# Designing a minibinder against an ankyrin repeat protein

The target is an ankyrin repeat domain-containing protein from Bacteroidota.

Target sequence: MKRSQFIKGLGLGASALVVAPNTILGQEDKPAPYQKDIVQQFVGAGHRDLDKVKELLAEFPNLIYSSHDWGNGDFETAIGAGGHVGFKEMVNFLIDAGARPTLHALTMLGKTDLVKPVLEAYPQMLNTLGPHGFTFLHHAQRGKEDAAELLAYFESKGMKEIKIALK

Starting binder sequence: SVEDELAQAAVDMILEKISKGVFVYAYVGDIVSRLAERIEERLGIELTDKERRELIDIVMDLAIEIDKKSSKVEAVKERLREYLRRLRE

A model of the two together, with the target as the first chain:
Amino acid sequence: MKRSQFIKGLGLGASALVVAPNTILGQEDKPAPYQKDIVQQFVGAGHRDLDKVKELLAEFPNLIYSSHDWGNGDFETAIGAGGHVGFKEMVNFLIDAGARPTLHALTMLGKTDLVKPVLEAYPQMLNTLGPHGFTFLHHAQRGKEDAAELLAYFESKGMKEIKIALK
Amino acid sequence: SVEDELAQAAVDMILEKISKGVFVYAYVGDIVSRLAERIEERLGIELTDKERRELIDIVMDLAIEIDKKSSKVEAVKERLREYLRRLRE
């Protein structure tokens, strides 16, 4: 099969269009966005399936930074998912892998010395909500014994709600 | 028993959400609200804040184990029945 025969049928019109755009723009090295269903699978796995999280990170390492909108701005990260369910191994794994910790996930882990100074500096943040509207009180409760100090702290602030509906 | 019926209702509410994918965790709060209302109606009581916190804790564990298809589902379901029995005492 010769190159000259390849050009005759498609090449004149198609080659001119393809060559002109591809010569300049075809060298763009912008990878496609991750598919939304892959991001959703990764964040969903953060609630219950550490092996799936590891599997997806091996193929798509930048999922570690990803967030999924479950609807109406209910954004969640995999570390946030592990946080509100109380999955300590997941949250610790994700921190070690380079995920950004949240104040809520750190609360579940019982990291009083990381969480309390921020809340003392910015007291309005006591009302900020984690995934699905789960409060700081909820995260401390899911942390069990590890988060007992933070649980007492939030109770001393008069917190009673474990979930507040997102608007 | 009423405890059996209410514990099964919790499982059914969770399974309904899980059949739609990995979204169940966004609905645990809604499931607990619906379940709490039904508990209050069936038992003729009003749940305290402490009792609502305990209920969410059990329902979250139940949702996790059901979603995992875990052999522990029945143990958590029994925790829910025991919780319901204590409410009646």

All structures and binding changes described here are computed predictions, not measurements.

## Step 1: isoleucine 64 to tryptophan

What happens when binder Ile64, in helix 3, becomes tryptophan?

Result: The calculation strongly disfavors it. Ile64 rests against target Val85, but with tryptophan the binder cannot be placed reliably, perhaps because the large ring does not fit. The starting sequence remains the best design so far, and only a favored step replaces it.

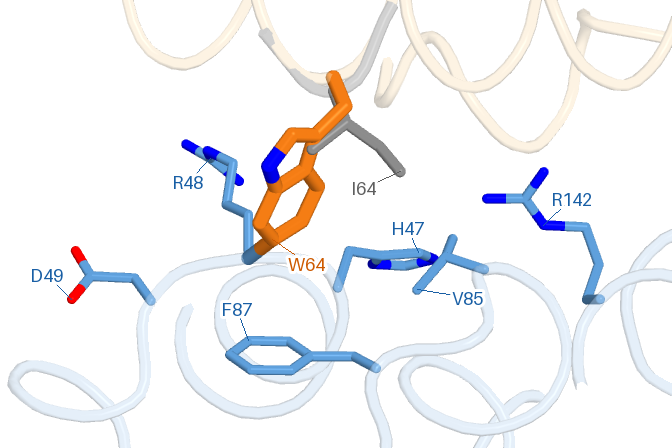
Isoleucine 64 to tryptophan, with the old side chain gray, the new one orange, and target residues including Arg48, Val85 and Arg142 blue. Each close-up shows one of several predicted models, with close polar atoms joined by dashes; the text counts only contacts that most of the models share.

## Step 2: aspartate 49 to tyrosine

How does tyrosine fare in place of binder Asp49 in helix 3?

Result: Predicted binding is about the same. A salt bridge to target Lys160 gives way to packing against that lysine, apparently an even trade. Asp49 stays.

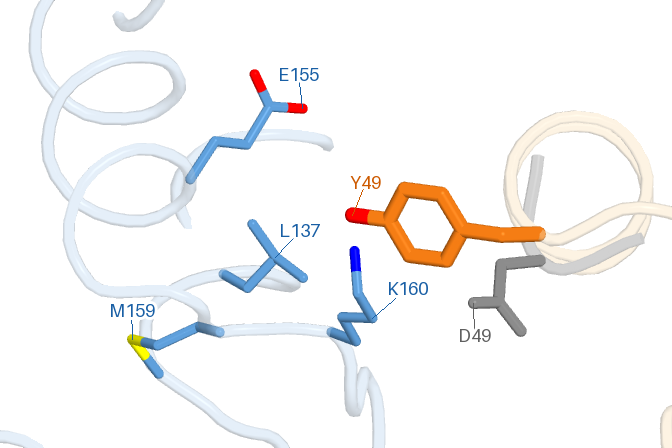
Aspartate 49 to tyrosine, near target Leu137, Glu155 and Lys160.

## Step 3: isoleucine 64 to glutamate

What if binder Ile64 becomes glutamate?

Result: This is predicted to diminish binding greatly, and no reliable complex emerges. Putting a charge against nonpolar target Val85 probably carries a cost in shedding water. Together with step 1, this suggests a need for a modestly sized hydrophobic side chain.

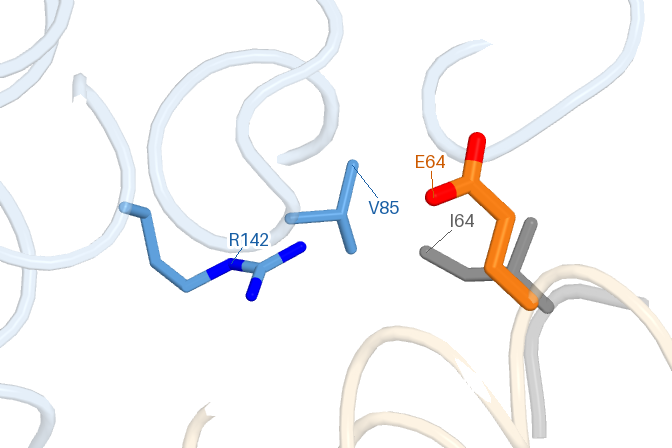
Isoleucine 64 to glutamate, near target Val85 and Arg142.

## Step 4: arginine 53 to isoleucine

What does isoleucine do in place of binder Arg53 in helix 3?

Result: The calculation disfavors it. Isoleucine keeps the packing against target Gln141 and Ile162 and the backbone hydrogen bond to Gln141. It loses the side-chain hydrogen bond to Gln141 and the salt bridge to target Glu155, suggesting that this site prefers a polar residue.

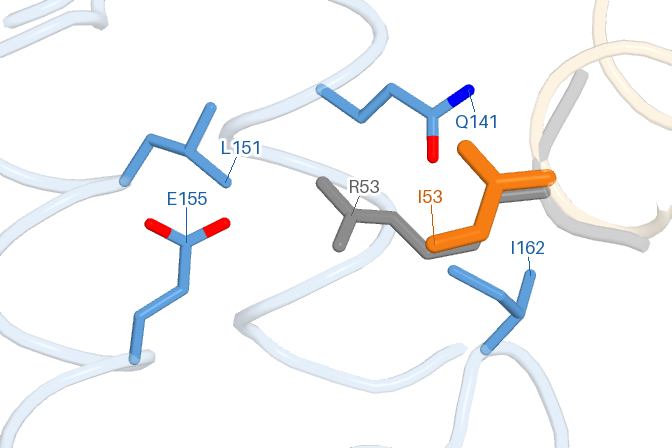
Arginine 53 to isoleucine, near target Gln141, Glu155 and Ile162.

## Step 5: arginine 53 to glutamine, aspartate 61 to glycine

What follows when binder helix 3 takes glutamine at 53 and glycine at 61?

Result: Predicted binding holds roughly level, and neither substitution is kept. Gln53 lies against target Gln141 and makes a backbone hydrogen bond to target Arg142, while Gly61 has no lasting contact. Salt bridges to target Glu155, Arg142 and Lys160 are lost.

New contacts may compensate, including a backbone hydrogen bond from binder Ala26 to target Lys163, but the two substitutions' effects cannot be separated.

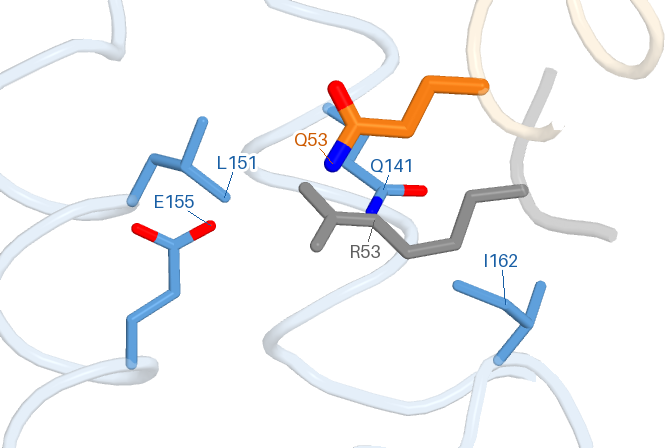
Arginine 53 to glutamine, near target Gln141, Glu155 and Ile162.

## Step 6: isoleucine 56 to valine

How does shortening binder Ile56, in helix 3, to valine affect the design?

Result: It is predicted to boost binding, and Val56 is carried forward. Both side chains touch target Ile162, while binder Ala26 gains a backbone hydrogen bond to target Lys163. The binder may settle a little differently, though the local contact does not explain the gain.

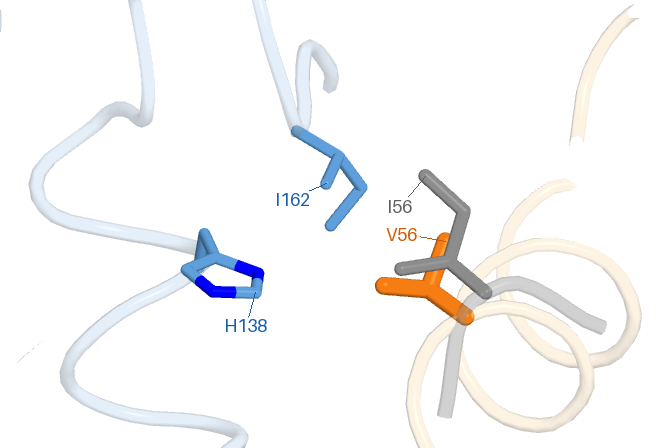
Isoleucine 56 to valine, near target His138 and Ile162.

## Step 7: serine 33 to aspartate, lysine 50 to leucine

What if binder Ser33 in helix 2 becomes aspartate and Lys50 in helix 3 becomes leucine?

Result: The calculation favors the pair, and both join the best design so far. Neither position touches the target consistently, before or after. Contacts therefore offer no explanation, and neither substitution can take the credit alone.

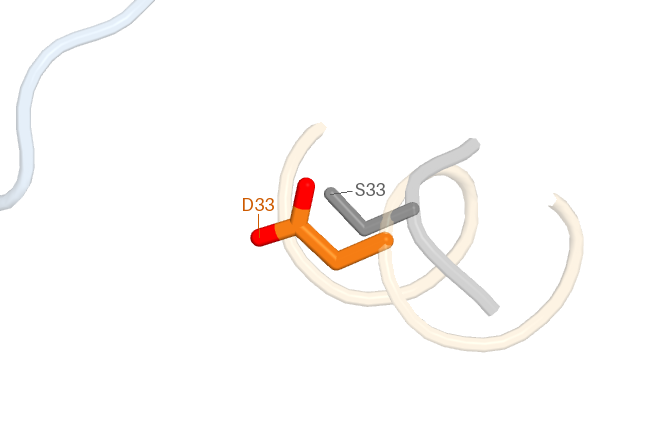
Serine 33 to aspartate, with no target residue near enough to be drawn.

## Step 8: alanine 26 to histidine

How does histidine fare in place of binder Ala26 in helix 2?

Result: The substitution is predicted to diminish binding sharply. Alanine sits against target His132. Histidine keeps that contact and adds hydrogen bonds to target Asp74 and His132, but binder Ile64 parts from target Val85. The larger side chain may shift the binder, sacrificing hydrophobic packing elsewhere.

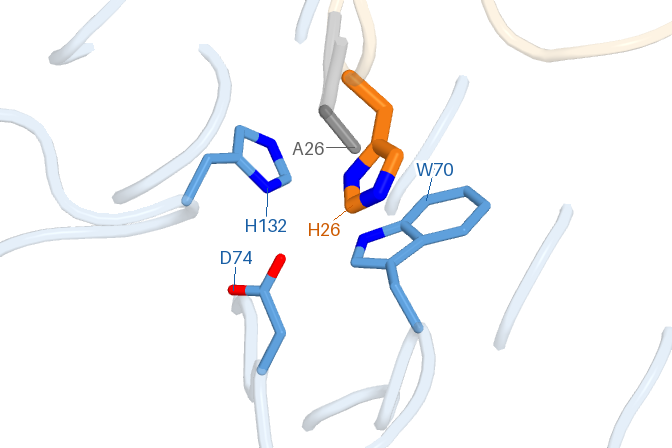
Alanine 26 to histidine, near target Trp70, Asp74 and His132.

## Step 9: phenylalanine 23 to asparagine

What happens when Phe23, in a binder loop, becomes asparagine?

Result: Asparagine is favored by the calculation and is kept. Phenylalanine touches target Gly44, His47 and Trp70, whereas asparagine touches only Trp70. A small, neutral, polar group may suit these partly polar surroundings, but the contacts alone do not account for the improvement.

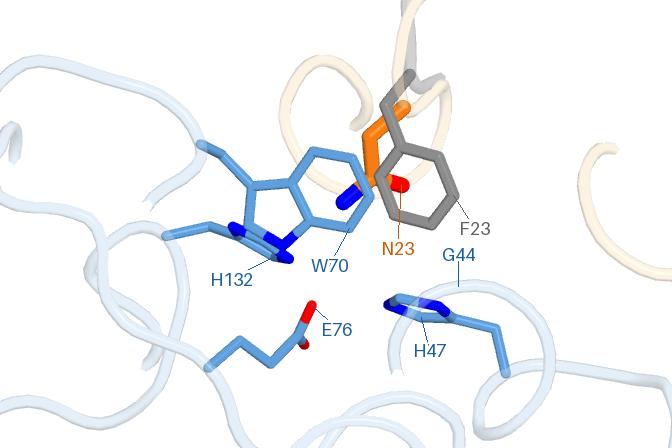
Phenylalanine 23 to asparagine, near target Gly44, His47, Trp70 and Glu76.

## Step 10: methionine 60 to leucine

What does leucine do in place of binder Met60 in helix 3?

Result: The calculation shows no clear preference, so Met60 stays. Methionine lies against target Val85, Phe134 and Arg142. Leucine misses Phe134 but keeps the rest, which seems to be enough hydrophobic contact.

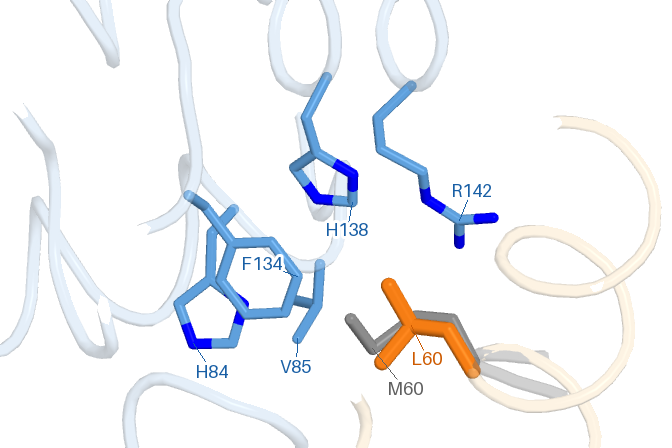
Methionine 60 to leucine, near target Val85, Phe134 and Arg142.

## Step 11: aspartate 49 to asparagine, arginine 53 to isoleucine

How does the binder respond to asparagine at 49 together with isoleucine at 53?

Result: The pair is predicted to diminish binding. Neutral Asn49 only grazes target Lys160, giving up the salt bridge. Ile53 keeps its packing but loses the hydrogen bonds to target Gln141 and the salt bridge to target Glu155. Step 4 suggests that Ile53 could explain the decline, leaving the role of Asn49 uncertain.

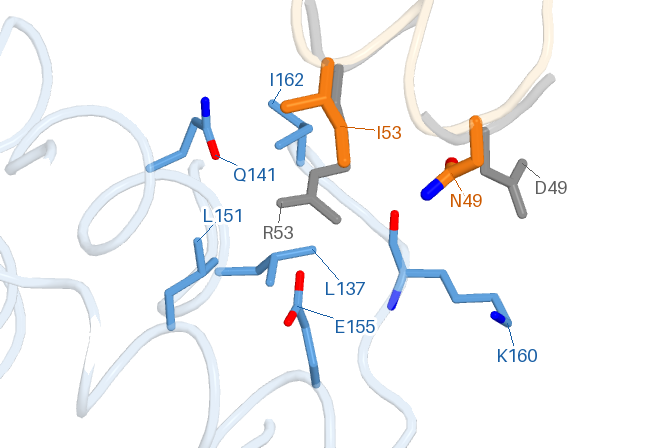
Arginine 53 to isoleucine and aspartate 49 to asparagine, near target Gln141, Glu155 and Lys160.

## Step 12: valine 56 to alanine

What if binder Val56 shrinks to alanine?

Result: Predicted binding scarcely moves, and Val56 stays. Alanine still reaches target Ile162, which may be all this position needs. Elsewhere, binder Asp49 gains packing against target Lys160, and binder Arg53 loses its backbone hydrogen bond to target Gln141.

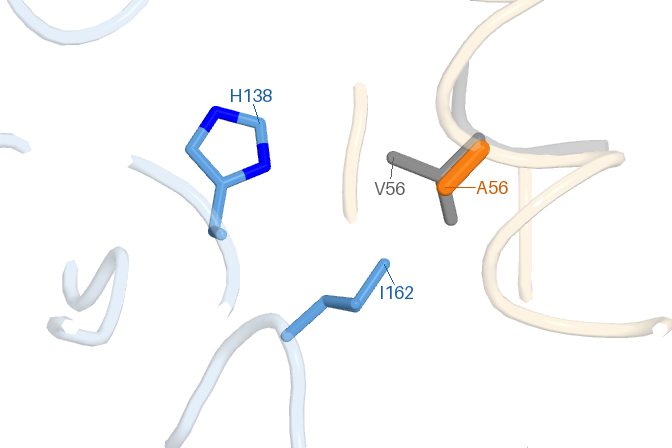
Valine 56 to alanine, near target His138 and Ile162.

## Step 13: tyrosine 25 to tryptophan

How does tryptophan compare with binder Tyr25 in helix 2?

Result: It is disfavored by the calculation. Tyrosine nestles against target His47, His84 and Val85. Tryptophan exchanges His84 for target Arg48 and adds a backbone hydrogen bond to target His132.

The bigger ring appears to disturb the wider fit. Binder Ala26 leaves target His132, binder Asp49 loses its salt bridge to target Lys160, and target Lys163 switches from binder Asp30 to Asp33.

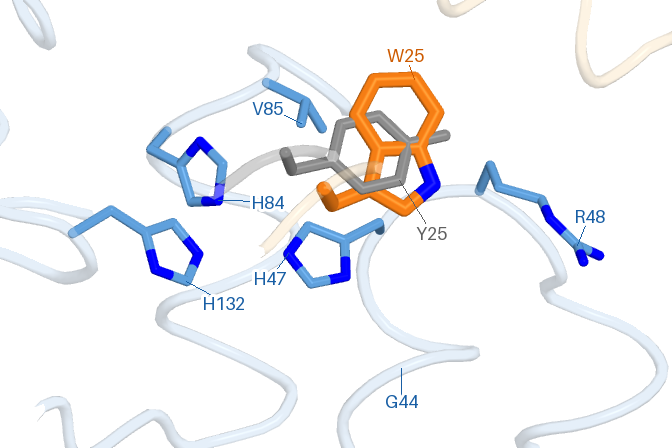
Tyrosine 25 to tryptophan, near target His47, Arg48, His84, Val85 and His132.

## Step 14: asparagine 23 to histidine, aspartate 57 to isoleucine

What follows when binder Asn23 becomes histidine and Asp57, in helix 3, becomes isoleucine?

Result: Together they are predicted to diminish binding. His23 adds hydrogen bonds to target His47, Glu76 and His132. Ile57 touches target Gln141 but cannot form aspartate's salt bridges to target Arg142 and Lys144. Losing that charge pairing is a plausible cause, although neither substitution is tested alone.

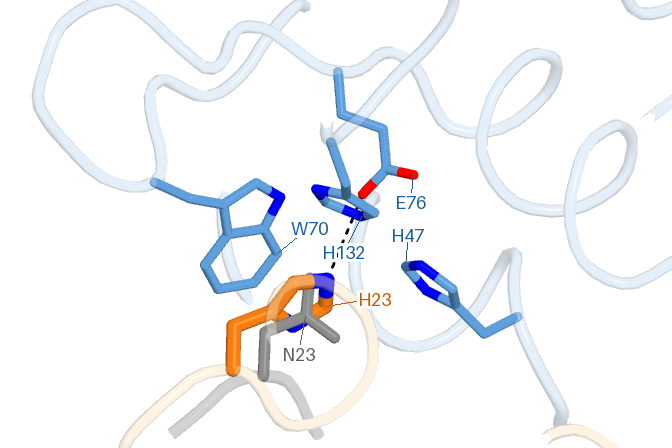
Asparagine 23 to histidine, near target His47, Trp70, Glu76 and His132.

## Step 15: asparagine 23 to aspartate

What does aspartate do in place of binder Asn23?

Result: The calculation disfavors it. Aspartate keeps the contact with target Trp70 and gains a hydrogen bond to target His132, but brings a negative charge close to target Glu76. Since the old and new side chains are similar in shape, repulsion is the likely cost.

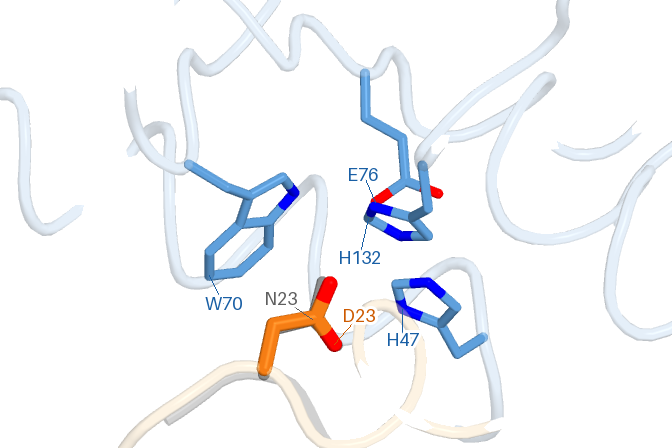
Asparagine 23 to aspartate, near target Trp70, Glu76 and His132.

## Step 16: valine 56 to methionine

What if binder Val56 lengthens to methionine?

Result: Predicted binding is essentially unchanged, so Val56 remains. Methionine reaches target Phe134 and His138 as well as Ile162, while binder Arg53 loses its backbone hydrogen bond to target Gln141. The gain and loss may cancel.

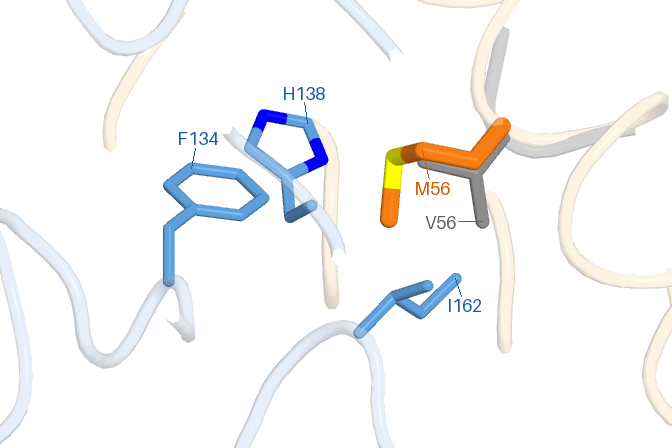
Valine 56 to methionine, near target Phe134, His138 and Ile162.

## Step 17: aspartate 61 to leucine, lysine 68 to isoleucine

How does binder helix 3 fare with leucine at 61 and isoleucine at 68?

Result: The pair is heavily disfavored by the calculation. Beforehand, Asp61 forms a salt bridge with target Arg142, and Lys68 leans on target Arg48. Afterward, no dependable bound arrangement is found. Hydrophobic residues may suit these charged neighbors poorly, but the blame cannot be assigned to either substitution.

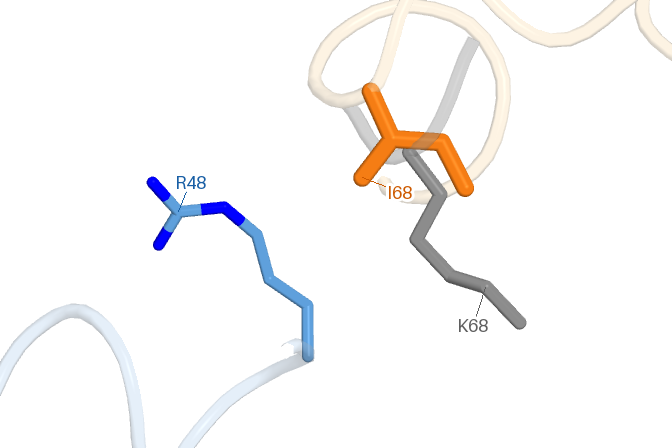
Lysine 68 to isoleucine, near target Arg48.

## Step 18: aspartate 67 to tyrosine

What happens when binder Asp67, in helix 3, becomes tyrosine?

Result: This is predicted to diminish binding greatly. Aspartate lies against target Arg48 and forms a salt bridge with it, whereas tyrosine finds no stable partner. Binder Lys68 also stops packing against Arg48 while their positive charges sit close together. The acid probably both holds the arginine and offsets that repulsion.

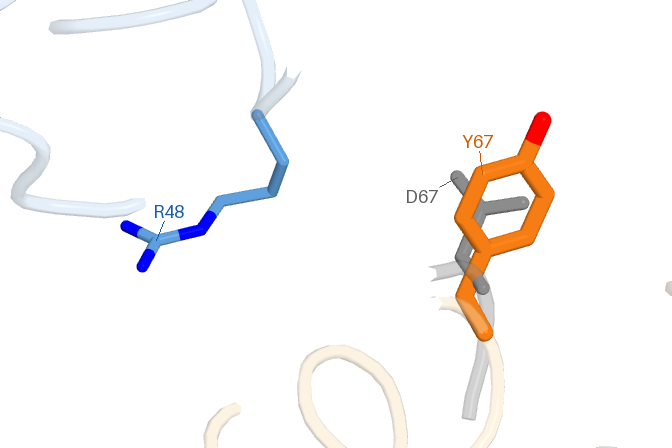
Aspartate 67 to tyrosine, near target Arg48.

## The final design

The best design overall carries phenylalanine 23 to asparagine, serine 33 to aspartate, lysine 50 to leucine and isoleucine 56 to valine. The calculation strongly favors it over the start and models its interface with confidence.

Final binder sequence: SVEDELAQAAVDMILEKISKGVNVYAYVGDIVDRLAERIEERLGIELTDLERRELVDIVMDLAIEIDKKSSKVEAVKERLREYLRRLRE

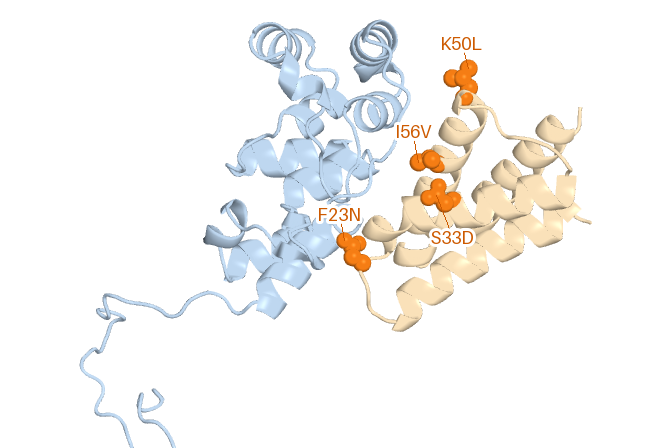
The whole final complex, with the target pale blue, the binder pale orange, and side chains that differ from the start as orange spheres.

## What this target wants from a binder

The predictions favor well-fitted packing around target Val85, supplied by binder Tyr25, Ile64 and either methionine or leucine at 60. At binder position 56, valine against target Ile162 is preferred to isoleucine, with alanine and methionine doing about as well as valine. Small Ala26 suits target His132, and neutral Asn23 suits the site beside target Trp70 and Glu76.

Around this packing, the predictions favor complementary charges: binder Asp67 with target Arg48, binder Arg53 with target Glu155, and probably binder Asp57 with target Arg142 and Lys144. The salt bridges from binder Asp49 and Asp61 appear more dispensable, although Asp61 changes only alongside other substitutions.

The predictions argue against extra bulk at binder positions 25, 26 and 64, negative charge at 23 or 64, isoleucine at 53, tyrosine at 67, and hydrophobic residues at 61 and 68 together. Added hydrogen bonds do not ensure better predicted binding when they come with disturbed packing or mismatched charge.